# A nanobody against a fumarylacetoacetase-like domain

A lone tryptophan, set in a loop beside a proline, marked the site on the target, a fumarylacetoacetase-like C-terminal domain-containing protein. Every structure here was generated by a model, and every binding effect was computed from those structures rather than measured.

Target sequence: MKLATFLPPAAGPDSVPVGGEVREDMVVAFADGQTVLDRLASGDRTPATGPAYPLADVALLAPVPAPRCIFGIGLNYVAHAAETEQELPEAPMVFMKLPSAVVPPSGPIVCPPVVKRLDYEGELGVVIGVGGAIAGYTVCNDVSARDLQRREKQWTRAKGFDTSCPYGPWITTVDEVPDPQDLRLRTWVNGDLRQDASTSDLLFGPQQLVDFLLETCTLAPGDLILTGTPEGVGAAMDPRVFLQSGDVIRIEIETLGSIEHAVA

Starting nanobody: EVQLVESGGGLVQPGRSLTLSCAASGFIIYFLYVGWYRQAPGKQRELVAAIQEDITAYADSVKGRFTISRDNAKNSIYLQMNSLRPEDTALYYCAREAYKGLGLQYVWGQGTQVTVSS

Backbone model:
């Protein structure tokens, strides 16, 4: 099942987001005003029976617009650790993004005035469901402020600033993703291929990350885990290349779909 | 059915202004990332300006000269092009993103030609 939050074609500025199921070229609203979060919390995978709309005609929003927690994982690809001249961690390197960082898969990203070294990070996202179990997967951009990341010991500002978590286009449930560690991940900036890797290169897999977090944290439905980025970030290029206003970022993960957004 | 129709192109002298219009039908443009793109002869299509809700983005080459705006009542976006240069000569397109299955694709208008020449 592909769980999406969307605005119908006739929506106005005061319209309320609608939860639904993507089926091929259609999105079908859930009955009785159920949200994506309601479905994650209940584990209910019965087919949606509400009004149907052409997928091309709707506006997709973040599947869970306000997740309770967003965990990020650093240095979780061997080649990324190597390109940044860092050793492989012995345990998952956990940081936080803020729920206020979430924007639709279409963005846009707004660069804070104090940030001069804005960067992309294509990542497999893990979405939590019933009882702390993995409900599904999604496509994420772990947008990063490299100047803040270098300067500040805690990465909350570098990773958690407003608009730094575009994600979607929907949540693909676990029954449609037989192996989340066998997915091709690609990132383009203005059509230039920057990242092209496999999630098979993850040092710690999705379930290992969940188990690690559960040692000290409750995981609730809608919690998001960004599992790390592969090699090819702008900060690792020679010369280094950072995002500028008007740049367009596309991230695609096999089976999960694509997101695309611009820097404002 | 989703449609985008550009208008307002033409021949103008360097340093002059021009306003492009894009009328949308089949969807409400306020919530969608909708933009102007251009393609000069022998070049790739590039983003010029985009708008979603109250947030705008511009290519560096047009910043300070071009302004994107939206009229919700007319379901239209506009591109105000000031201080035009010969290098602004291109076919200008209005576009939005649309999903088709797993694929993310653009829905394009037909384009309107802008030629900046003395």
């Amino acid at each position: 099942m592909k769980l999406a939050t969307f605005l119908p074609p006739a929506a106005g500025p005061d319209s309320v987001p609608v939860g639904g199921e993507v089926r091929e070229d259609m999105v079908v609203a859930f009955a009785d005003g159920q949200t994506v979060l309601d479905r994650l919390a209940s584990g209910d995978r019965t087919p949606a029976t509400g009004p149907a709309y052409p997928l091309a005609d709707v506006a997709l929003l973040a599947p869970v617009p306000a997740p309770r927690c967003i965990f990020g994982i650093g240095l979780n690809y061997v080649a990324h650790a190597a390109e940044t001249e860092q050793e492989l961690p012995e345990a998952p390197m956990v940081f936080m993004k803020l729920p206020s960082a979430v924007v639709p898969p279409s963005g846009p990203i707004v660069c804070p005035p104090v940030v001069k070294r804005l960067d992309y990070e294509g990542e497999l996202g893990v979405v939590i469901g019933v009882g702390g179990a993995i409900a599904g997967y999604t496509v994420c951009n772990d947008v990063s402020a490299r100047d803040l990341q270098r300067r500040e010991k805690q990465w909350t500002r570098a990773k958690g600033f407003d608009t730094s978590c575009p994600y979607g286009p929907w949540i693909t449930t676990v029954d449609e993703v037989p192996d989340p560690q066998d997915l091709r991940l690609r990132t383009w900036v203005n059509g230039d291929l920057r990242q092209d890797a496999s999630t098979s290169d993850l040092l710690f897999g999705p379930q290992q990350l969940v188990d690690f977090l559960l040692e000290t944290c409750t995981l609730a439905p809608g919690d998001l885990i960004l599992t790390g980025t592969p090699e090819g970030v702008g900060a690792a290029m020679d010369p280094r290349v950072f995002l500028q206003s008007g740049d367009v970022i596309r991230i695609e993960i096999e089976t999960l779909g694509s997101i695309e957004h611009a820097v404002a | 059915e989703v449609q985008l129709v550009e208008s307002g192109g033409g021949l103008v002298q360097p340093g002059r202004s021009l306003t492009l219009s894009c009328a949308a039908s089949g969807f409400i443009i306020y919530f969608l990332y909708v933009g102007w793109y251009r393609q000069a002869p022998g070049k790739q299509r590039e983003l010029v300006a985009a708008i979603q809700e109250d947030i705008t983005a511009y290519a560096d080459s047009v910043k300070g000269r071009f302004t994107i705006s939206r009229d919700n009542a007319k379901n239209s976006i506009y591109l105000q092009m000031n201080s035009l240069r010969p290098e602004d000569t291109a076919l200008y397109y209005c576009a939005r993103e649309a999903y088709k299955g797993l694929g993310l694709q653009y829905v394009w208008g037909q384009g309107t030609q802008v030629t900046v020449s003395s």

Numbering runs sequentially along each chain, not by an antibody scheme. Of the nanobody's binding loops, CDR3 lay against that tryptophan, Trp170, while CDR1 met the target's Leu7 to Pro13 stretch and CDR2 sat near its Pro108. Each trial was compared with the working design, the best sequence up to that point.

## Aromatic side chains in CDR3 and CDR1

Trial 1, Y99F, was predicted to bind worse and was dropped. In CDR3, Tyr99 had rested against the target's Leu55, Leu60, Pro169 and Trp170 and hydrogen-bonded to the backbone of Ser258. Phenylalanine keeps the ring but lacks the hydroxyl, so losing that bond was a plausible cause, although the variant could not be placed reliably.

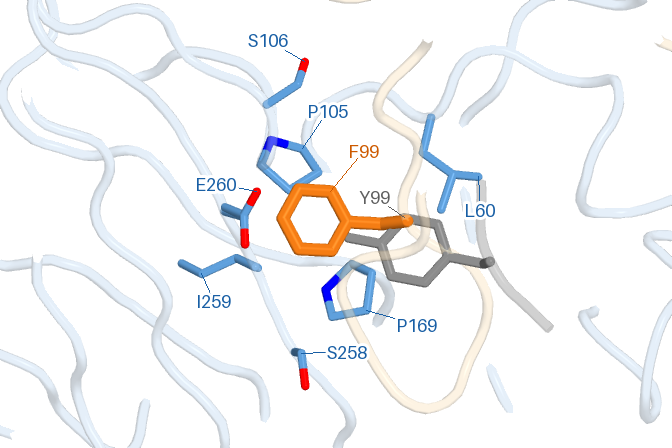
Y99F overlaid on the earlier pose near target Leu60, Pro169 and Ser258, with the old side chain gray, the new one orange and target residues blue. Here and below, any dashes link polar atoms that lie close in one sampled model; the text counts only contacts that most of the models share.

The F27R swap of trial 2 also brought a predicted loss. Phe27 in CDR1 had only grazed the target's Pro9 and Asp57, and the arginine variant had no trustworthy pose. Such slight contacts did not explain the result.

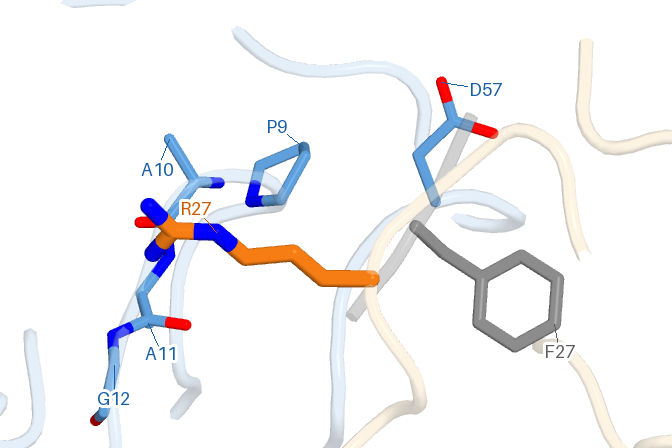
F27R overlaid on the earlier pose, near target Pro9 and Asp57.

Trial 3, Y33F, gave a better predicted binder and became the working design. Either ring at this CDR1 position lay against the target's Ala262. In CDR3, Leu104 gained contact with target Ser258, while Leu102 lost target Gly257. The tyrosine had made no hydrogen bond to the target, so removing its hydroxyl may have spared the cost of burying an unpaired polar group.

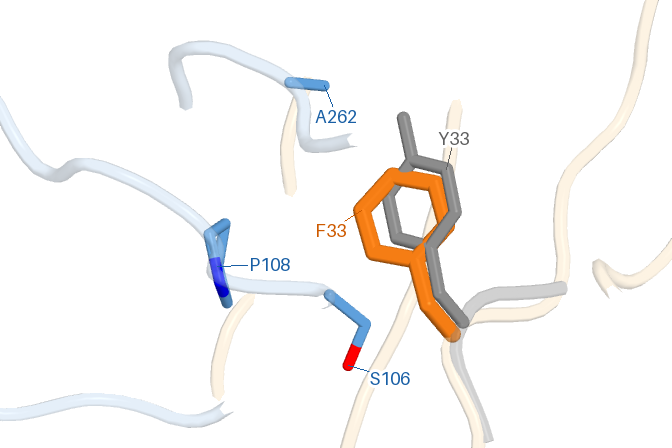
Y33F beside target Ser106, Pro108 and Ala262.

## CDR3 around the target's tryptophan

With L102I in trial 4, predicted binding was about the same, and leucine stayed. Leu102 had touched the target's Thr255, whereas isoleucine also reached Lys2 and Trp170. These equally sized hydrophobic side chains apparently served equally well, despite the added contacts.

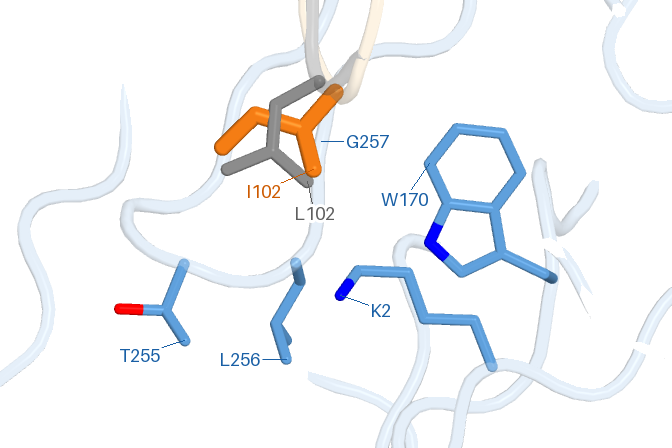
L102I among target Lys2, Trp170 and Thr255.

Trial 5, Y99A, produced a far poorer predicted binder. Alanine removed both the hydroxyl that had bonded to target Ser258 and the ring that had filled the hydrophobic patch by Trp170, and no dependable pose emerged. The loss exceeded that with phenylalanine, suggesting that ring and hydroxyl each contributed.

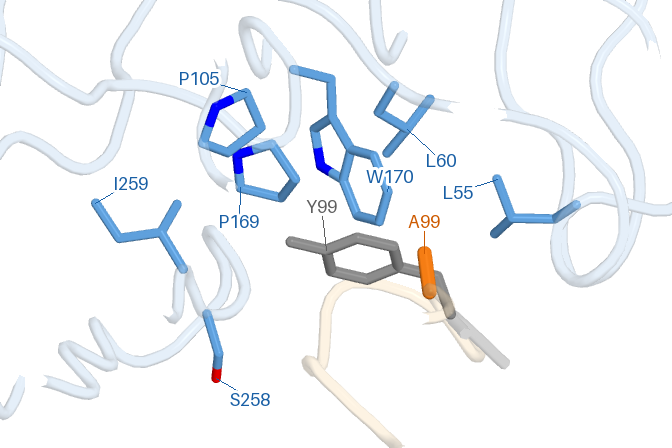
Y99A overlaid on the earlier pose, with target Leu55, Leu60, Trp170 and Ser258.

## Contacts along CDR1 and CDR2

F27V, in trial 6, left predicted binding essentially unchanged and was not kept. Valine settled against the target's Pro9 and Asp57, which phenylalanine had merely brushed. CDR3 contacts shifted too: Arg96 formed a salt bridge with target Asp57, hydrogen bonds appeared to target Ser258, and Glu97 lost contact with the like-charged target Glu260. These attractive-looking changes brought no net benefit. Taken with F27R, the result hinted that this position preferred a nonpolar side chain.

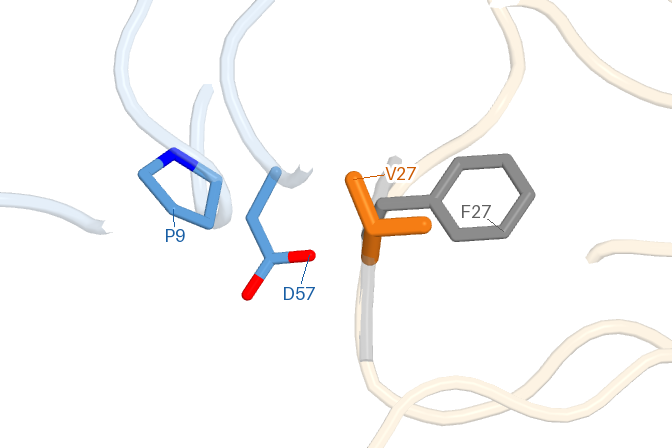
F27V next to target Pro9 and Asp57.

In trial 7, A57R caused a large predicted loss. Ala57 in CDR2 had sat against Ala264, at the end of the target chain. The variant's placement was uncertain, but a long, charged arginine probably could not fit where a methyl group had been.

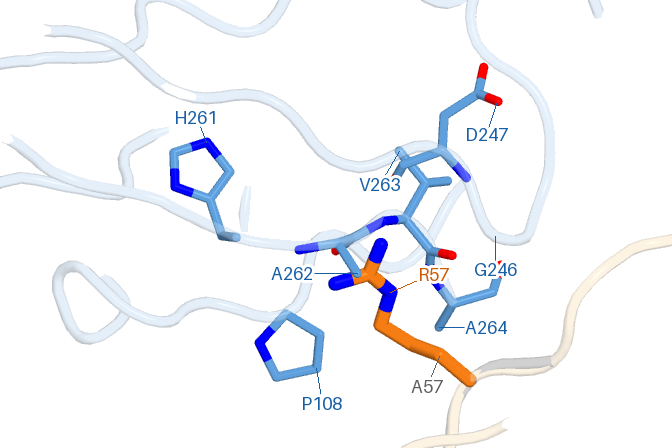
A57R overlaid on the earlier pose, near target Pro108, Ala262 and Ala264.

Trial 8, L32F, was predicted to bind better and was carried forward alongside Y33F. Leu32 in CDR1 had touched the target's Ala59, and phenylalanine covered Val58 as well. The broader ring likely made fuller use of this nonpolar surface. The binder's Glu97 also stopped packing against target Glu260, although their charges remained close.

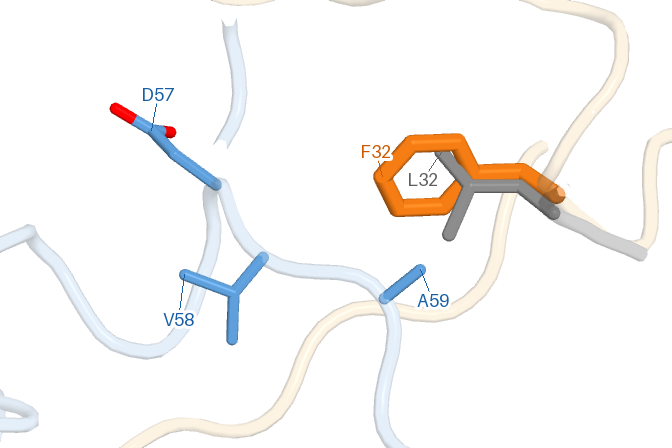
L32F beside target Asp57, Val58 and Ala59.

A poorer predicted binder came from G26I in trial 9. Gly26 in CDR1 had lightly touched the target's Pro9, while isoleucine found no lasting partner, and binder Glu97 again pressed against target Glu260. That repulsive pairing may have mattered, or the loop may have needed glycine's backbone freedom.

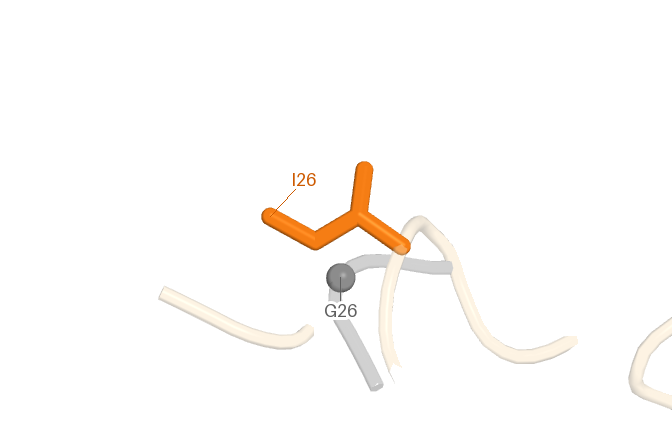
G26I, with no target residue close enough to be drawn.

Trial 10, F32Y, was predicted to bind far worse. Phe32 had covered the target's Val58 and Ala59, but the tyrosine variant could not be positioned with confidence. Since leucine had been tolerated and phenylalanine preferred, the likely problem was a hydroxyl pushed into a snug, nonpolar contact.

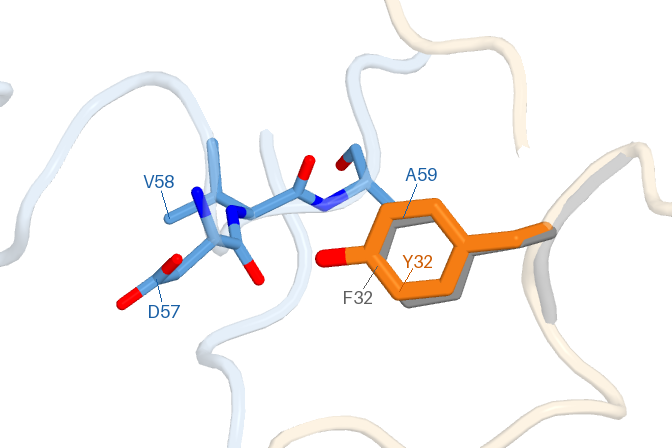
F32Y overlaid on the earlier pose, with target Asp57, Val58 and Ala59.

The Q52G swap in trial 11 led to a large predicted loss. Gln52 in CDR2 had hydrogen-bonded to the target's Ser106, and the glycine variant gave no reliable pose. Glycine has no side chain to make that bond and also loosens a backbone, so either effect could have contributed.

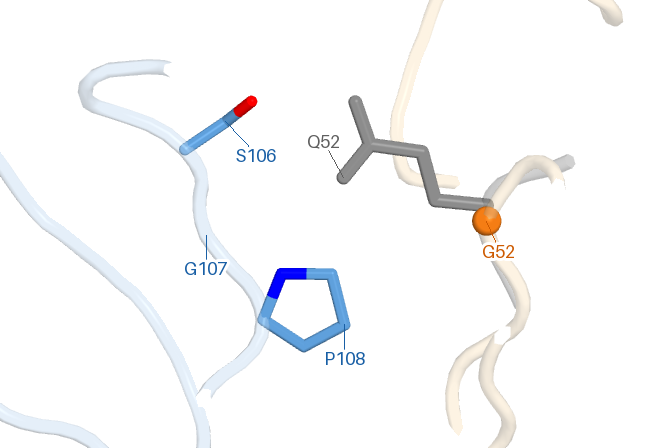
Q52G overlaid on the earlier pose, near target Ser106, Gly107 and Pro108.

## CDR3 on either side of Tyr99

Trial 12, L102N, yielded a much poorer predicted binder. Leu102 had lain against the target's Thr255 and Gly257, whereas asparagine left the pose unresolved. Asparagine is close to leucine in size but polar. Given that isoleucine had been tolerated, hydrophobic character seemed to matter more than exact shape.

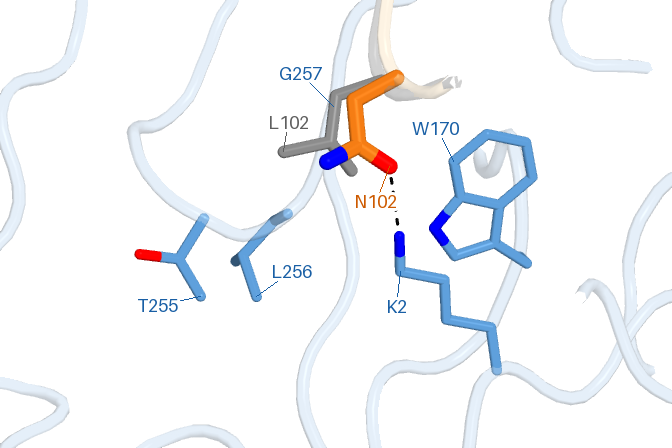
L102N among target Trp170, Thr255 and Gly257.

With R96Y in trial 13, the nanobody was predicted to bind far worse. Arg96 had hydrogen-bonded to the backbone of target Ala56. No convincing pose was found with tyrosine, whose rigid ring probably could not reproduce the reach and bonding geometry of arginine.

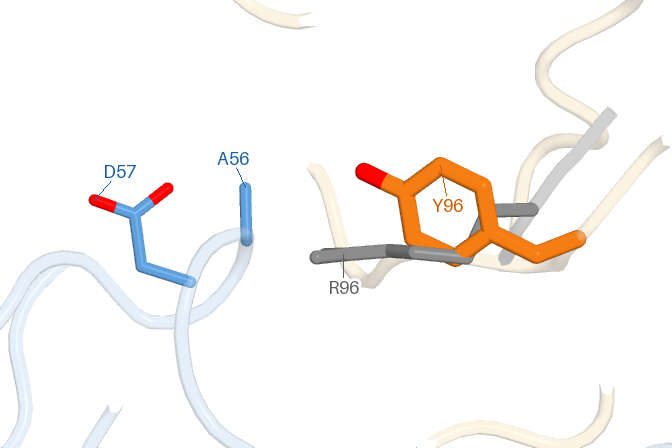
R96Y beside target Ala56 and Asp57.

## CDR1 at the target's N-terminal loop

Trial 14, F31H, brought a large predicted gain and entered the working design. Phe31 had contacted the target's Leu7, Ala11 and Gly12. Histidine kept those contacts, added Pro13 and hydrogen-bonded to the Gly12 backbone. Nearby, binder Phe27 and Tyr30 settled against target Pro9 and Pro13, respectively, and binder Ile28 made a backbone-to-backbone hydrogen bond with Pro9. In CDR3, Leu104 lost contact with target Ile259. A ring able both to pack and to hydrogen-bond may have seated CDR1 more closely on this loop, whose small side chains leave the backbone accessible.

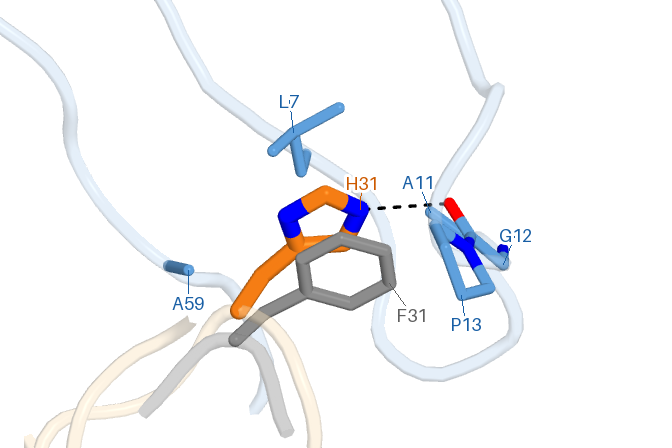
F31H against target Leu7, Ala11, Gly12 and Pro13.

## The whole interface

The best design combined Y33F+L32F+F31H. It was predicted to bind far better than the start, with moderate confidence in the modelled interface.

Final nanobody: EVQLVESGGGLVQPGRSLTLSCAASGFIIYHFFVGWYRQAPGKQRELVAAIQEDITAYADSVKGRFTISRDNAKNSIYLQMNSLRPEDTALYYCAREAYKGLGLQYVWGQGTQVTVSS

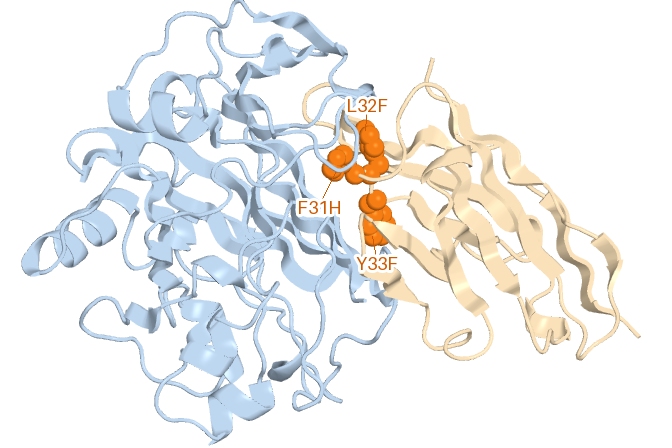
The final complex, with the target pale blue, the binder pale orange and side chains that differ from the start as orange spheres.

In the binder's CDR3, the predictions favored tyrosine at 99 for packing and hydrogen bonding, arginine at 96 to reach the target's backbone, and leucine or isoleucine at 102. In CDR1, they favored a hydrogen-bonding histidine at 31 and plain phenylalanine rings at 32 and 33. In CDR2, they preferred glutamine's polar side chain at 52 and a small alanine at 57.

They disfavored bulk at binder positions 26 and 57, arginine at 27, and polar groups at 32, 33 and 102. Overall, the modelled target rewarded polar groups that had a hydrogen-bond partner, often in its backbone, and nonpolar side chains where the contact was packing alone.